Designing a nanobody against a PqqD family protein

The target is a PqqD family protein from unclassified Raineyella, possibly a single domain of it: MTTTQPRRVTRVEPVDRLELDDGVLLLYDRTVIRLTDLGRAVVEMCEQPLTEAEIAERLAAEFGEPPEGGLLEATHRLVEDLLSGDVLRRAEGRR

The starting nanobody, numbered sequentially along its chain like the target, is: EVQLVESGGGLVQTGDSLRLSCAASGSISDYPLVAWFRQAPGKQRELVARVIGPTGKYYADFAKVRFTISRDTAKQTVYLQMSSLRPEDTAVYYCAVSNAFEKYWGQGTQVTVSS

Modelled complex:
């Protein structure tokens, strides 16, 4: 039975990383992925599984506080892109 | 990919106001983070202001009272309203947009504030 709890995402651990002036390179088994500082921030906070609402809250604390929402929509886009890039994965438990 | 073109810079006097504009060639709603940076001669580039999403604004200490960042997604434009300008605000001002994978910069617009 699928729960009604929000989906969580967690980072896919790279085998290595290289710091750049304006981001990071992540090395995976068969790919190298470049992230901006914004992408790095999202991936780094997802060391443990987080919901999009939790990610948005942390982004607000780091980048400024949006009282009206809208940041959740931006966060959704960031998370979807990072999922597509295989740098985040779903951590819903039962797959 | 998006191109960014800054405008609105120029030579002004201490106490003047300027509005910088940054026109994007595509949808800036694809870039959750927009920002203005500046670089004075001989100094490192420094953040002036950024906004994440529609309302999450942050300002450097020197800008908190005097500068306002905004964006107009209908016009694909980012603005920096500057008031009470001082000679130390003299710099090239750069617009930037970012998502998780891509960051784009404008070519910069010069602001020169004379005493």
């Amino acid at each position: 039975m699928t729960t009604t709890q929000p989906r969580r995402v967690t980072r896919v651990e790279p085998v290595d990383r290289l710091e750049l002036d304006d981001g990071v390179l992540l090395l995976y088994d068969r790919t190298v992925i470049r992230l901006t500082d914004l992408g790095r921030a999202v991936v780094e906070m997802c060391e443990q599984p987080l919901t999009e609402a939790e990610i948005a809250e942390r982004l607000a604390a780091e980048f400024g506080e949006p009282p009206e929402g809208g940041l959740l929509e931006a966060t959704h886009r960031l998370v979807e892109d990072l999922l597509s890039g295989d740098v985040l994965r779903r951590a819903e438990g039962r797959r | 990919e998006v191109q960014l073109v800054e405008s609105g810079g120029g030579l002004v006097q201490t106490g003047d106001s300027l509005r910088l504009s940054c026109a994007a060639s595509g949808s800036i709603s694809d870039y959750p983070l927009v920002a203005w940076f500046r670089q004075a001669p001989g100094k490192q580039r420094e953040l002036v202001a950024r906004v994440i999403g529609p309302t999450g604004k942050y300002y450097a200490d020197f800008a908190k009272v005097r500068f306002t960042i905004s964006r107009d997604t209908a016009k694909q434009t980012v603005y920096l309203q500057m008031s009470s300008l001082r000679p130390e605000d003299t710099a090239v001002y750069y617009c930037a947009v970012s998502n998780a994978f891509e960051k784009y910069w404008g070519q910069g617009t010069q602001v020169t504030v004379s005493s």

Every structure and binding effect described here is a computed prediction, not a measurement.

Problem: What do N99->E, A100->G and K103->Y, all in the binder's CDR3, do to the starting design?

Solution: The variant is far inferior by the score. In the starting design, the backbones of binder N99 and A100 hydrogen-bond to target T36, A100 rests against target L82, and binder K103 only grazes T36. The variant has no reliable pose. Glycine may loosen this stretch of backbone, but the trial cannot separate the swaps.

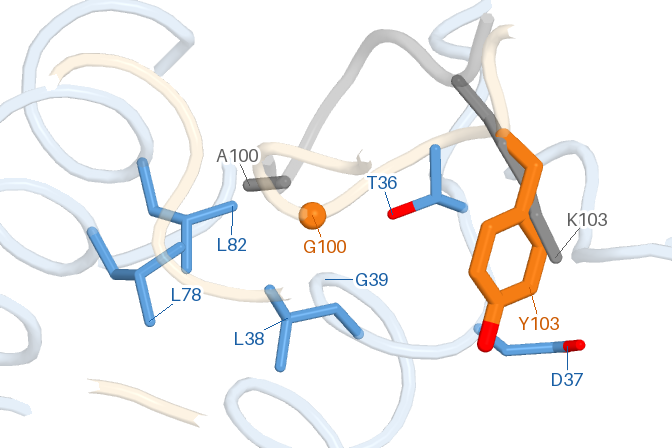
A100->G and K103->Y are overlaid on the earlier pose near target T36, L78 and L82, with old side chains gray, new ones orange and target residues blue. These views use one predicted model apiece and draw its polar contacts as dashes; the discussion ignores those that don't recur across predictions.

Problem: How does the starting design take I52->L and G53->Y in CDR2, with F101->Y in CDR3?

Solution: The swaps are predicted to destabilize the complex greatly. Binder L52 keeps target L71 but trades L59 for A74, Y53 finds little to hold, and R50 loses its hydrogen bond to the backbone of target E62. Binder Y101 retains phenylalanine's packing on target I33, L35, D81 and L82 and adds a hydrogen bond to the D81 backbone, so the trouble probably lies in CDR2.

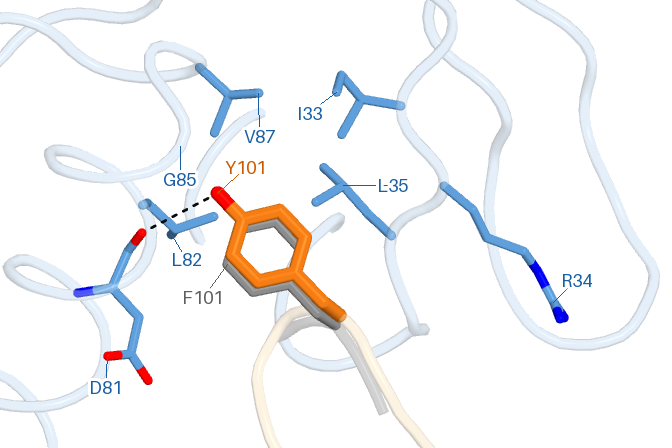
F101->Y is shown with target I33, L35, D81 and L82.

Problem: What follows from L33->I in CDR1, P54->E in CDR2 and F101->L in CDR3?

Solution: By the score, this design is much inferior. Binder residue 33 moves from target F63 to L38. Where binder P54 lay against target G70, glutamate now puts a negative charge near target E73, a likely repulsion. Binder L101 only brushes the patch the larger ring covered, and R50 again loses its bond to target E62.

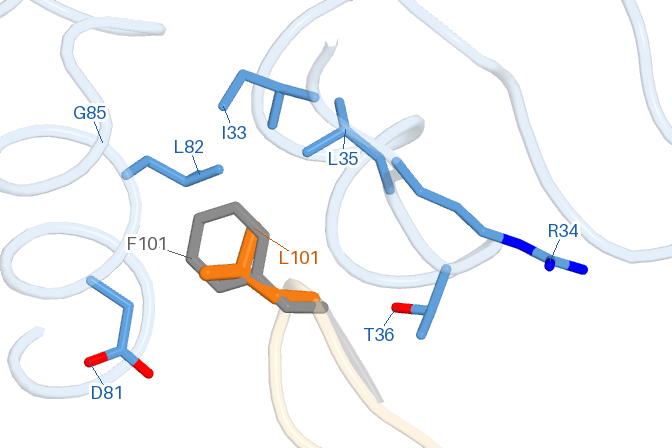
F101->L is shown beside target I33, L35, D81 and L82.

Problem: What happens with P32->I in CDR1, plus F101->W and E102->T in CDR3?

Solution: A large destabilization of the complex is predicted. Binder P32 originally sits on target L78, F101 covers its largely nonpolar patch, and E102 hardly reaches target T36. No dependable pose emerges for the variant, so contacts cannot show which swap matters.

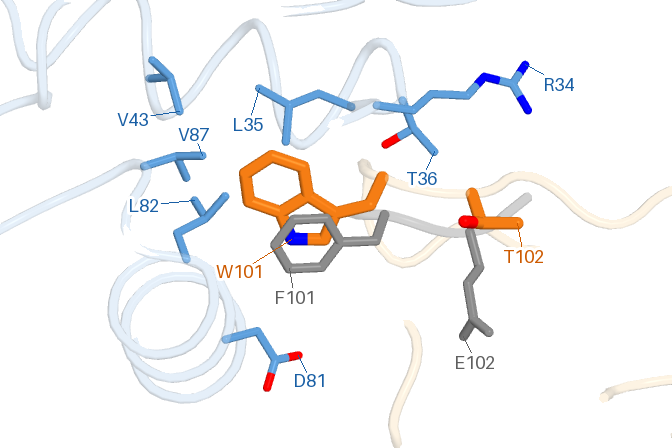
F101->W and E102->T are overlaid on the earlier pose near target L35, T36 and L82.

Problem: How does the binder fare with P32->S in CDR1 and I52->V and G56->V in CDR2?

Solution: It is inferior by a wide margin in the score, and its placement is uncertain. The swaps replace the proline on target L78, shorten the side chain lying on target L59 and L71, and add bulk near target E65. Thinner nonpolar packing is a plausible cause, though no new contacts can be read.

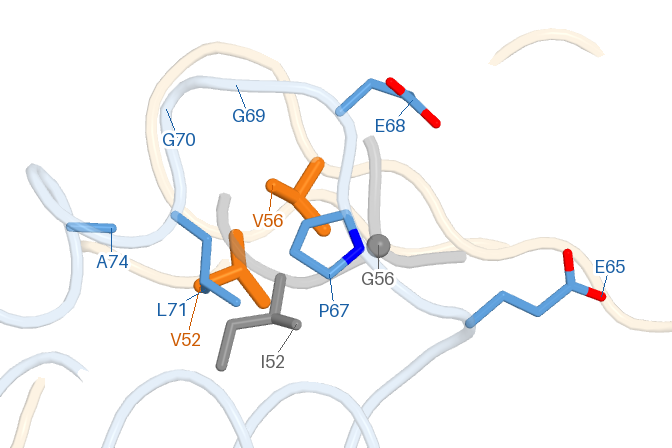
G56->V and I52->V are shown with target E65, E68 and L71.

Problem: What is the effect of P32->G in CDR1 with S98->N and A100->I in CDR3?

Solution: This set is predicted to destabilize the complex severely. It alters the binder's contact with target L78 and two residues that hydrogen-bond to target T36, and no trustworthy pose results. All three replacements of binder P32 end this way, suggesting that its rigid ring helps shape CDR1, although each comes with other swaps.

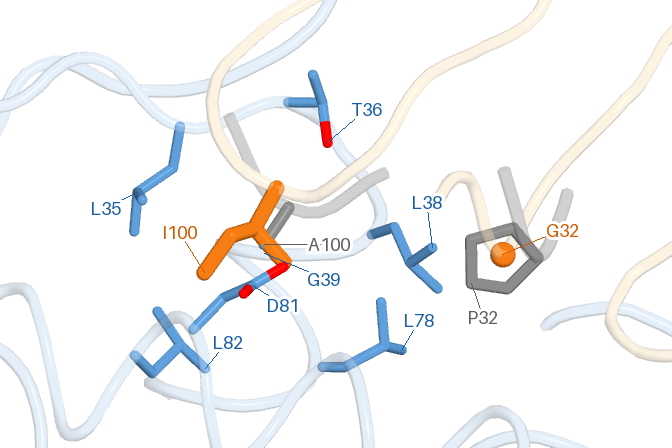
A100->I and P32->G are shown near target T36, L78 and L82.

Problem: What comes of I52->L, T55->D and G56->I, all within CDR2?

Solution: The result is plainly inferior by the score. Packing actually grows: binder L52 adds target L38 and F63, and I56 meets target A60, G64, E68 and L71, where glycine made scarcely any contact. However, binder D55 places a negative charge near target E68, which neutral threonine only skimmed. Repulsion may outweigh the extra packing.

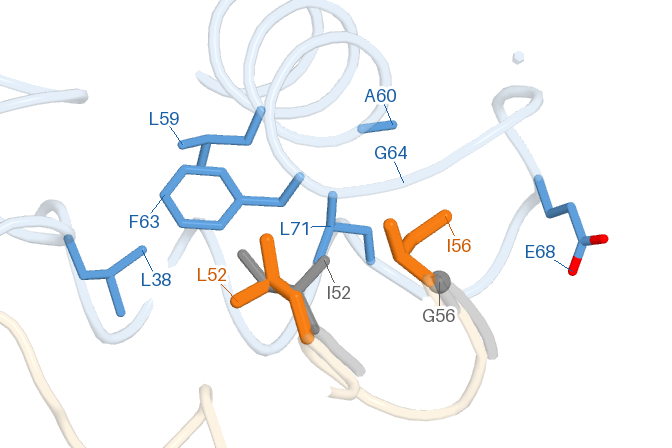
I52->L and G56->I are shown among target L59, F63, E68 and L71.

Problem: How do I52->F in CDR2 and S98->Y and A100->V in CDR3 affect the design?

Solution: Together they are predicted to destabilize the complex substantially. Binder F52 gains target L78 while P32 loses it, so the ring may simply displace its neighbor. Binder V100 keeps the backbone bonds to target T36 and packs more widely, but Y98 gives up serine's hydrogen bond to T36. That polar link may be worth more than added bulk.

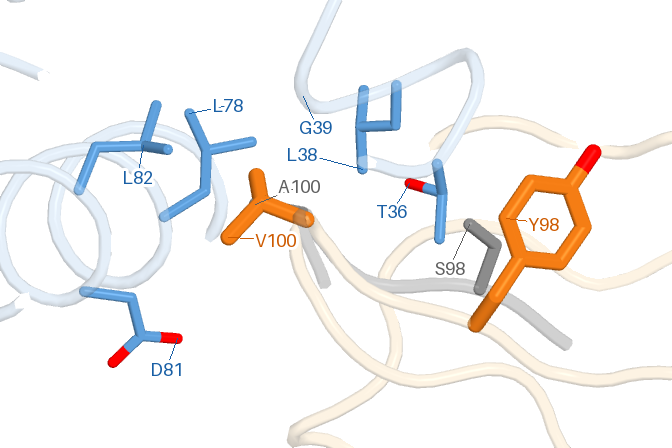
A100->V and S98->Y are shown with target T36, L38 and L82.

Problem: What do R50->K in CDR2 and S98->E and A100->P in CDR3 bring?

Solution: This variant is superior by the score and becomes the best design so far, carrying all three swaps forward. Binder E98 keeps the hydrogen bond to target T36, packs against T36 and L38, and bonds to the backbone of target D37 and L38. A carboxylate suits such a spot, since backbone NH groups at the start of a helix lack partners within it.

Binder P100 preserves the backbone bonds to T36, adds target L78 to its L82 contact, and may stiffen the loop. Binder K50 replaces arginine's backbone bond to target E62 with a salt bridge, and binder Y58 joins it on target F63. No single swap can claim the gain.

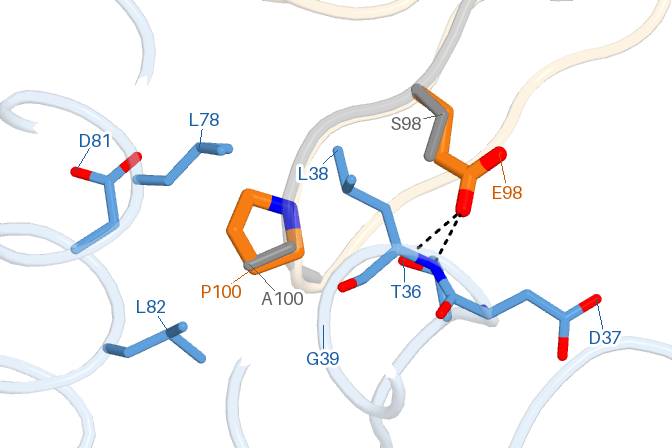
A100->P and S98->E are shown with target T36, D37, L38, L78 and L82.

Problem: Starting from this design, what do L33->Y in CDR1 and P100->H in CDR3 do?

Solution: The pair is predicted to destabilize the complex heavily. Binder L33 had been lying on target L38 and F63, and P100 on target L78 and L82. With larger, more polar rings at both positions, the binder has no settled pose, perhaps because these nonpolar spaces are too tight.

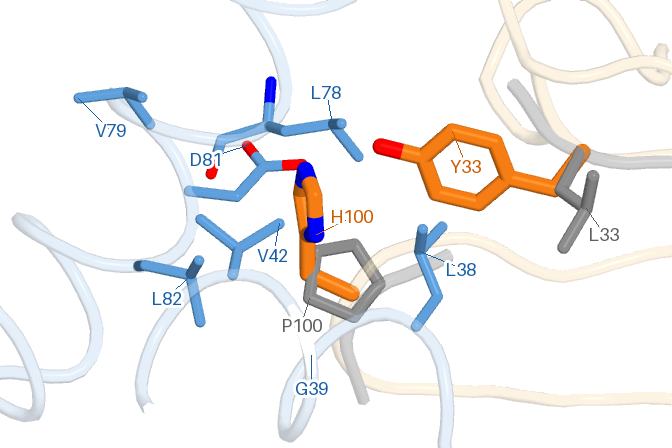
P100->H and L33->Y are overlaid on the earlier pose near target L38, L78 and L82.

Problem: How does the best design so far respond to F101->W and K103->E in CDR3?

Solution: The score marks the variant as far inferior. The binder shifts, taking W101 from the patch around target L35 and L82 to target L59, P66, L71 and A74. Binder E103 has no lasting contact, L33 leaves target L38, and the links from binder K50 to target E62 and binder E98 to target D37 break. Since K103 only grazed the target, its contacts do not explain the shift.

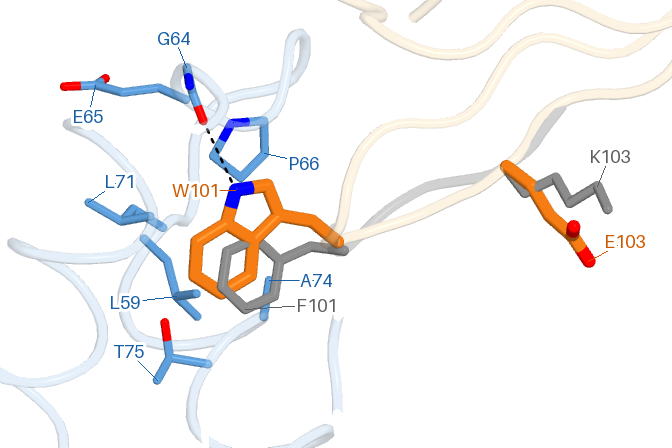
F101->W and K103->E are shown near target L59, P66 and L71, with the old binder overlaid on the new pose.

Problem: What results from P54->G in CDR2 and F101->N in CDR3?

Solution: The complex is predicted to be greatly destabilized. Binder G54 loses proline's contact with target G70. Binder N101 hydrogen-bonds to the backbone of target R34 but abandons the ring's packing, and E98 lets go of target D37. One polar bond seems poor payment for uncovering nonpolar surface.

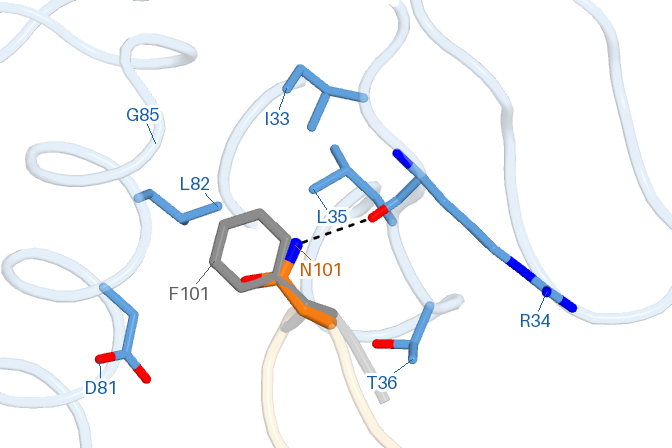
F101->N is shown beside target R34, L35 and L82.

Problem: What about I52->Y in CDR2 together with F101->W in CDR3?

Solution: The score is about level, and the best design so far stays. Binder Y52 adds target L59 and L78 and a hydrogen bond to target T75. W101 remains on phenylalanine's patch, extends to target G85 and V87, and bonds to D81, so tryptophan can fit here. Meanwhile binder P32 and L33 lose target L78 and L38, respectively, which may cancel the gains.

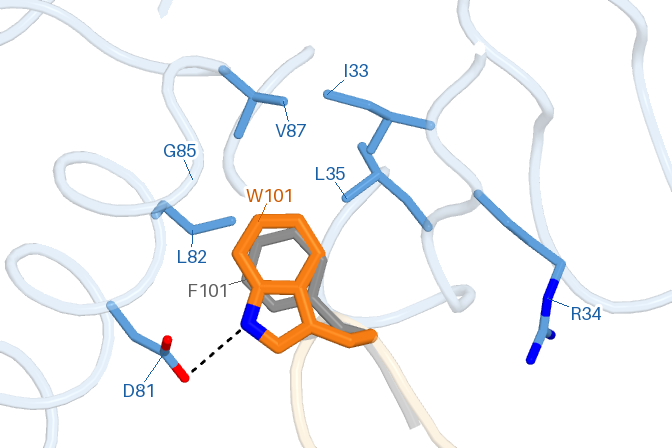
F101->W is shown with target L35, D81, G85 and V87.

Problem: What happens when G56->N in CDR2 accompanies F101->Y in CDR3?

Solution: These swaps are predicted to stabilize the complex, and both are kept in the new best design so far. Unlike glycine, binder N56 hydrogen-bonds to the backbone of target P66 and E68, a neutral way to engage an acidic loop. Y101 keeps the aromatic packing and bonds to the backbone of target D81. The gain comes despite binder L33 leaving target L38 and K50 losing its salt bridge to target E62. Y101 also appeared in the much inferior second trial, so its companions evidently matter.

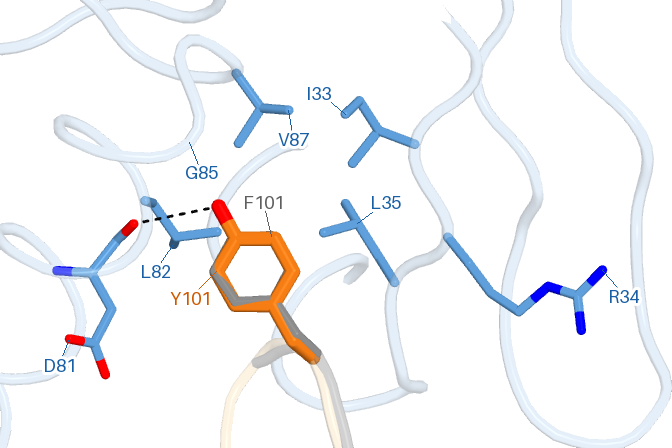
F101->Y is shown among target I33, L35, D81 and L82.

Problem: On this new background, what do D30->E and L33->N in CDR1 do?

Solution: The variant is clearly inferior by the score. Binder D30 formed a salt bridge with target R77, whereas E30, with the same charge but longer reach, holds no stable contact. Polar N33 gives up leucine's packing on target F63 and only brushes L38. Either loss could be responsible.

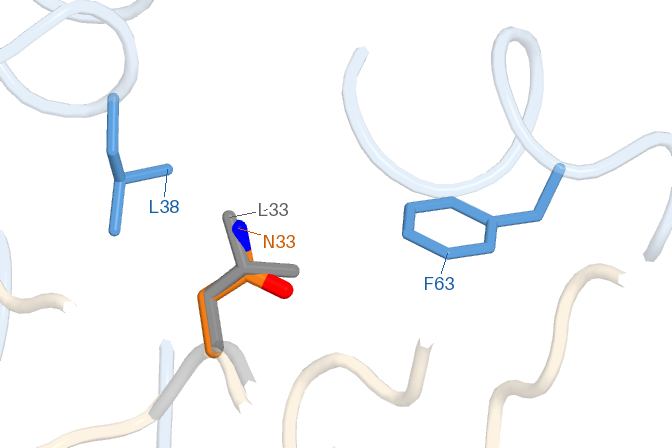
L33->N is shown with target L38 and F63.

Problem: How do G53->I and K57->V in CDR2 turn out?

Solution: They are predicted to destabilize the complex. Both positions touch the target only lightly before and after, but binder I52 loses target L59 and N56 loses its bond to target E68. Branched side chains may reshape the loop at their neighbors' expense.

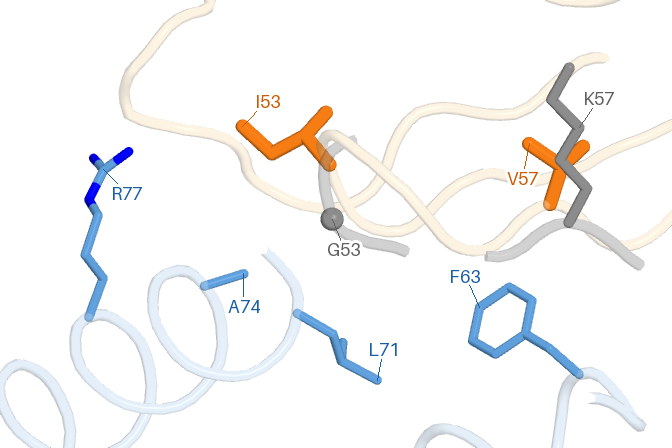
G53->I and K57->V are shown near target F63, A74 and R77.

Problem: What is the outcome of L33->V in CDR1, G53->D in CDR2 and Y101->V in CDR3?

Solution: By the score it is far inferior, with no credible pose. The swaps shorten the side chain on target F63, put a charge where glycine skimmed target L71 and A74, and remove the ring on target L35 and L82. Lost packing is a likely contributor.

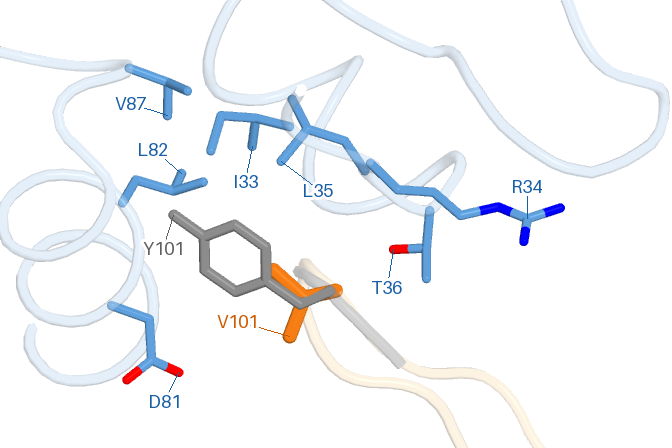
Y101->V is shown near target L35, D81 and L82.

Problem: What do D30->L in CDR1 and I52->F in CDR2 change?

Solution: A clear destabilization of the complex is predicted. Binder L30 cannot form aspartate's salt bridge and hardly meets target R77. F52 adds target A74 and L78 to isoleucine's contacts, but binder N56 loses its bond to target E68. The added packing apparently does not repay these polar losses.

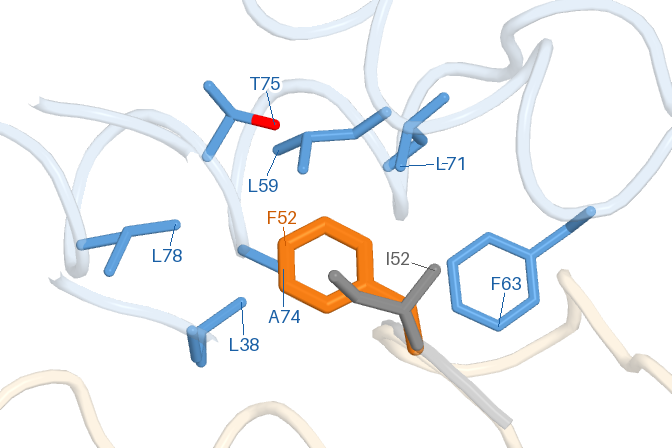
I52->F is shown among target L59, F63, L71 and L78.

The best design overall carries R50->K, G56->N, S98->E, A100->P and F101->Y. It is far superior to the start by the score, and its interface is predicted with confidence: EVQLVESGGGLVQTGDSLRLSCAASGSISDYPLVAWFRQAPGKQRELVAKVIGPTNKYYADFAKVRFTISRDTAKQTVYLQMSSLRPEDTAVYYCAVENPYEKYWGQGTQVTVSS

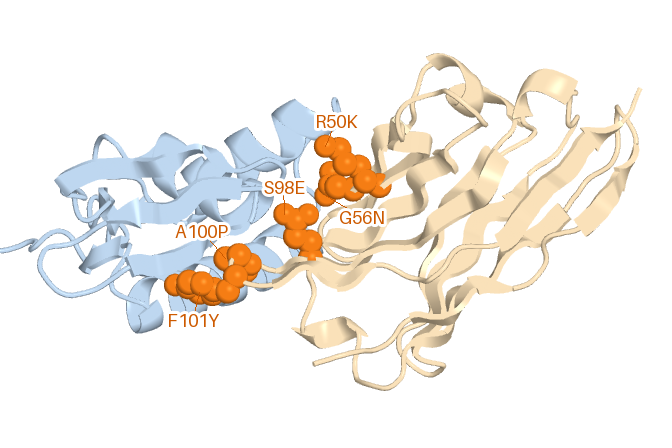
The whole final complex is shown with the target pale blue, the binder pale orange and the side chains that differ from the start as orange spheres.

The predictions favor a CDR3 anchored around target T36, with glutamate at binder position 98 reaching the backbone of target D37 and L38, and the backbone of binder 99 and 100 bonding to T36. They favor a compact proline at binder 100 against target L78 and L82, and an aromatic ring at 101, tyrosine in the best design, over target I33, L35, D81 and L82.

In CDR1 they favor D30 paired with target R77, P32 on target L78 and L33 on target F63. In CDR2 they favor K50 and Y58 on that same F63, I52 against target L59, F63 and L71, glycine at 53, P54 on target G70, and a neutral, polar N56 bonding to the backbone of target P66 and E68.

Because swaps always come in groups, the warnings are inferences. The predictions argue against acidic residues at binder 54 and 55, near target E73 and E68, against nonaromatic side chains at 101, against replacing P32 or G53, and against bulk that gains packing while costing existing hydrogen bonds.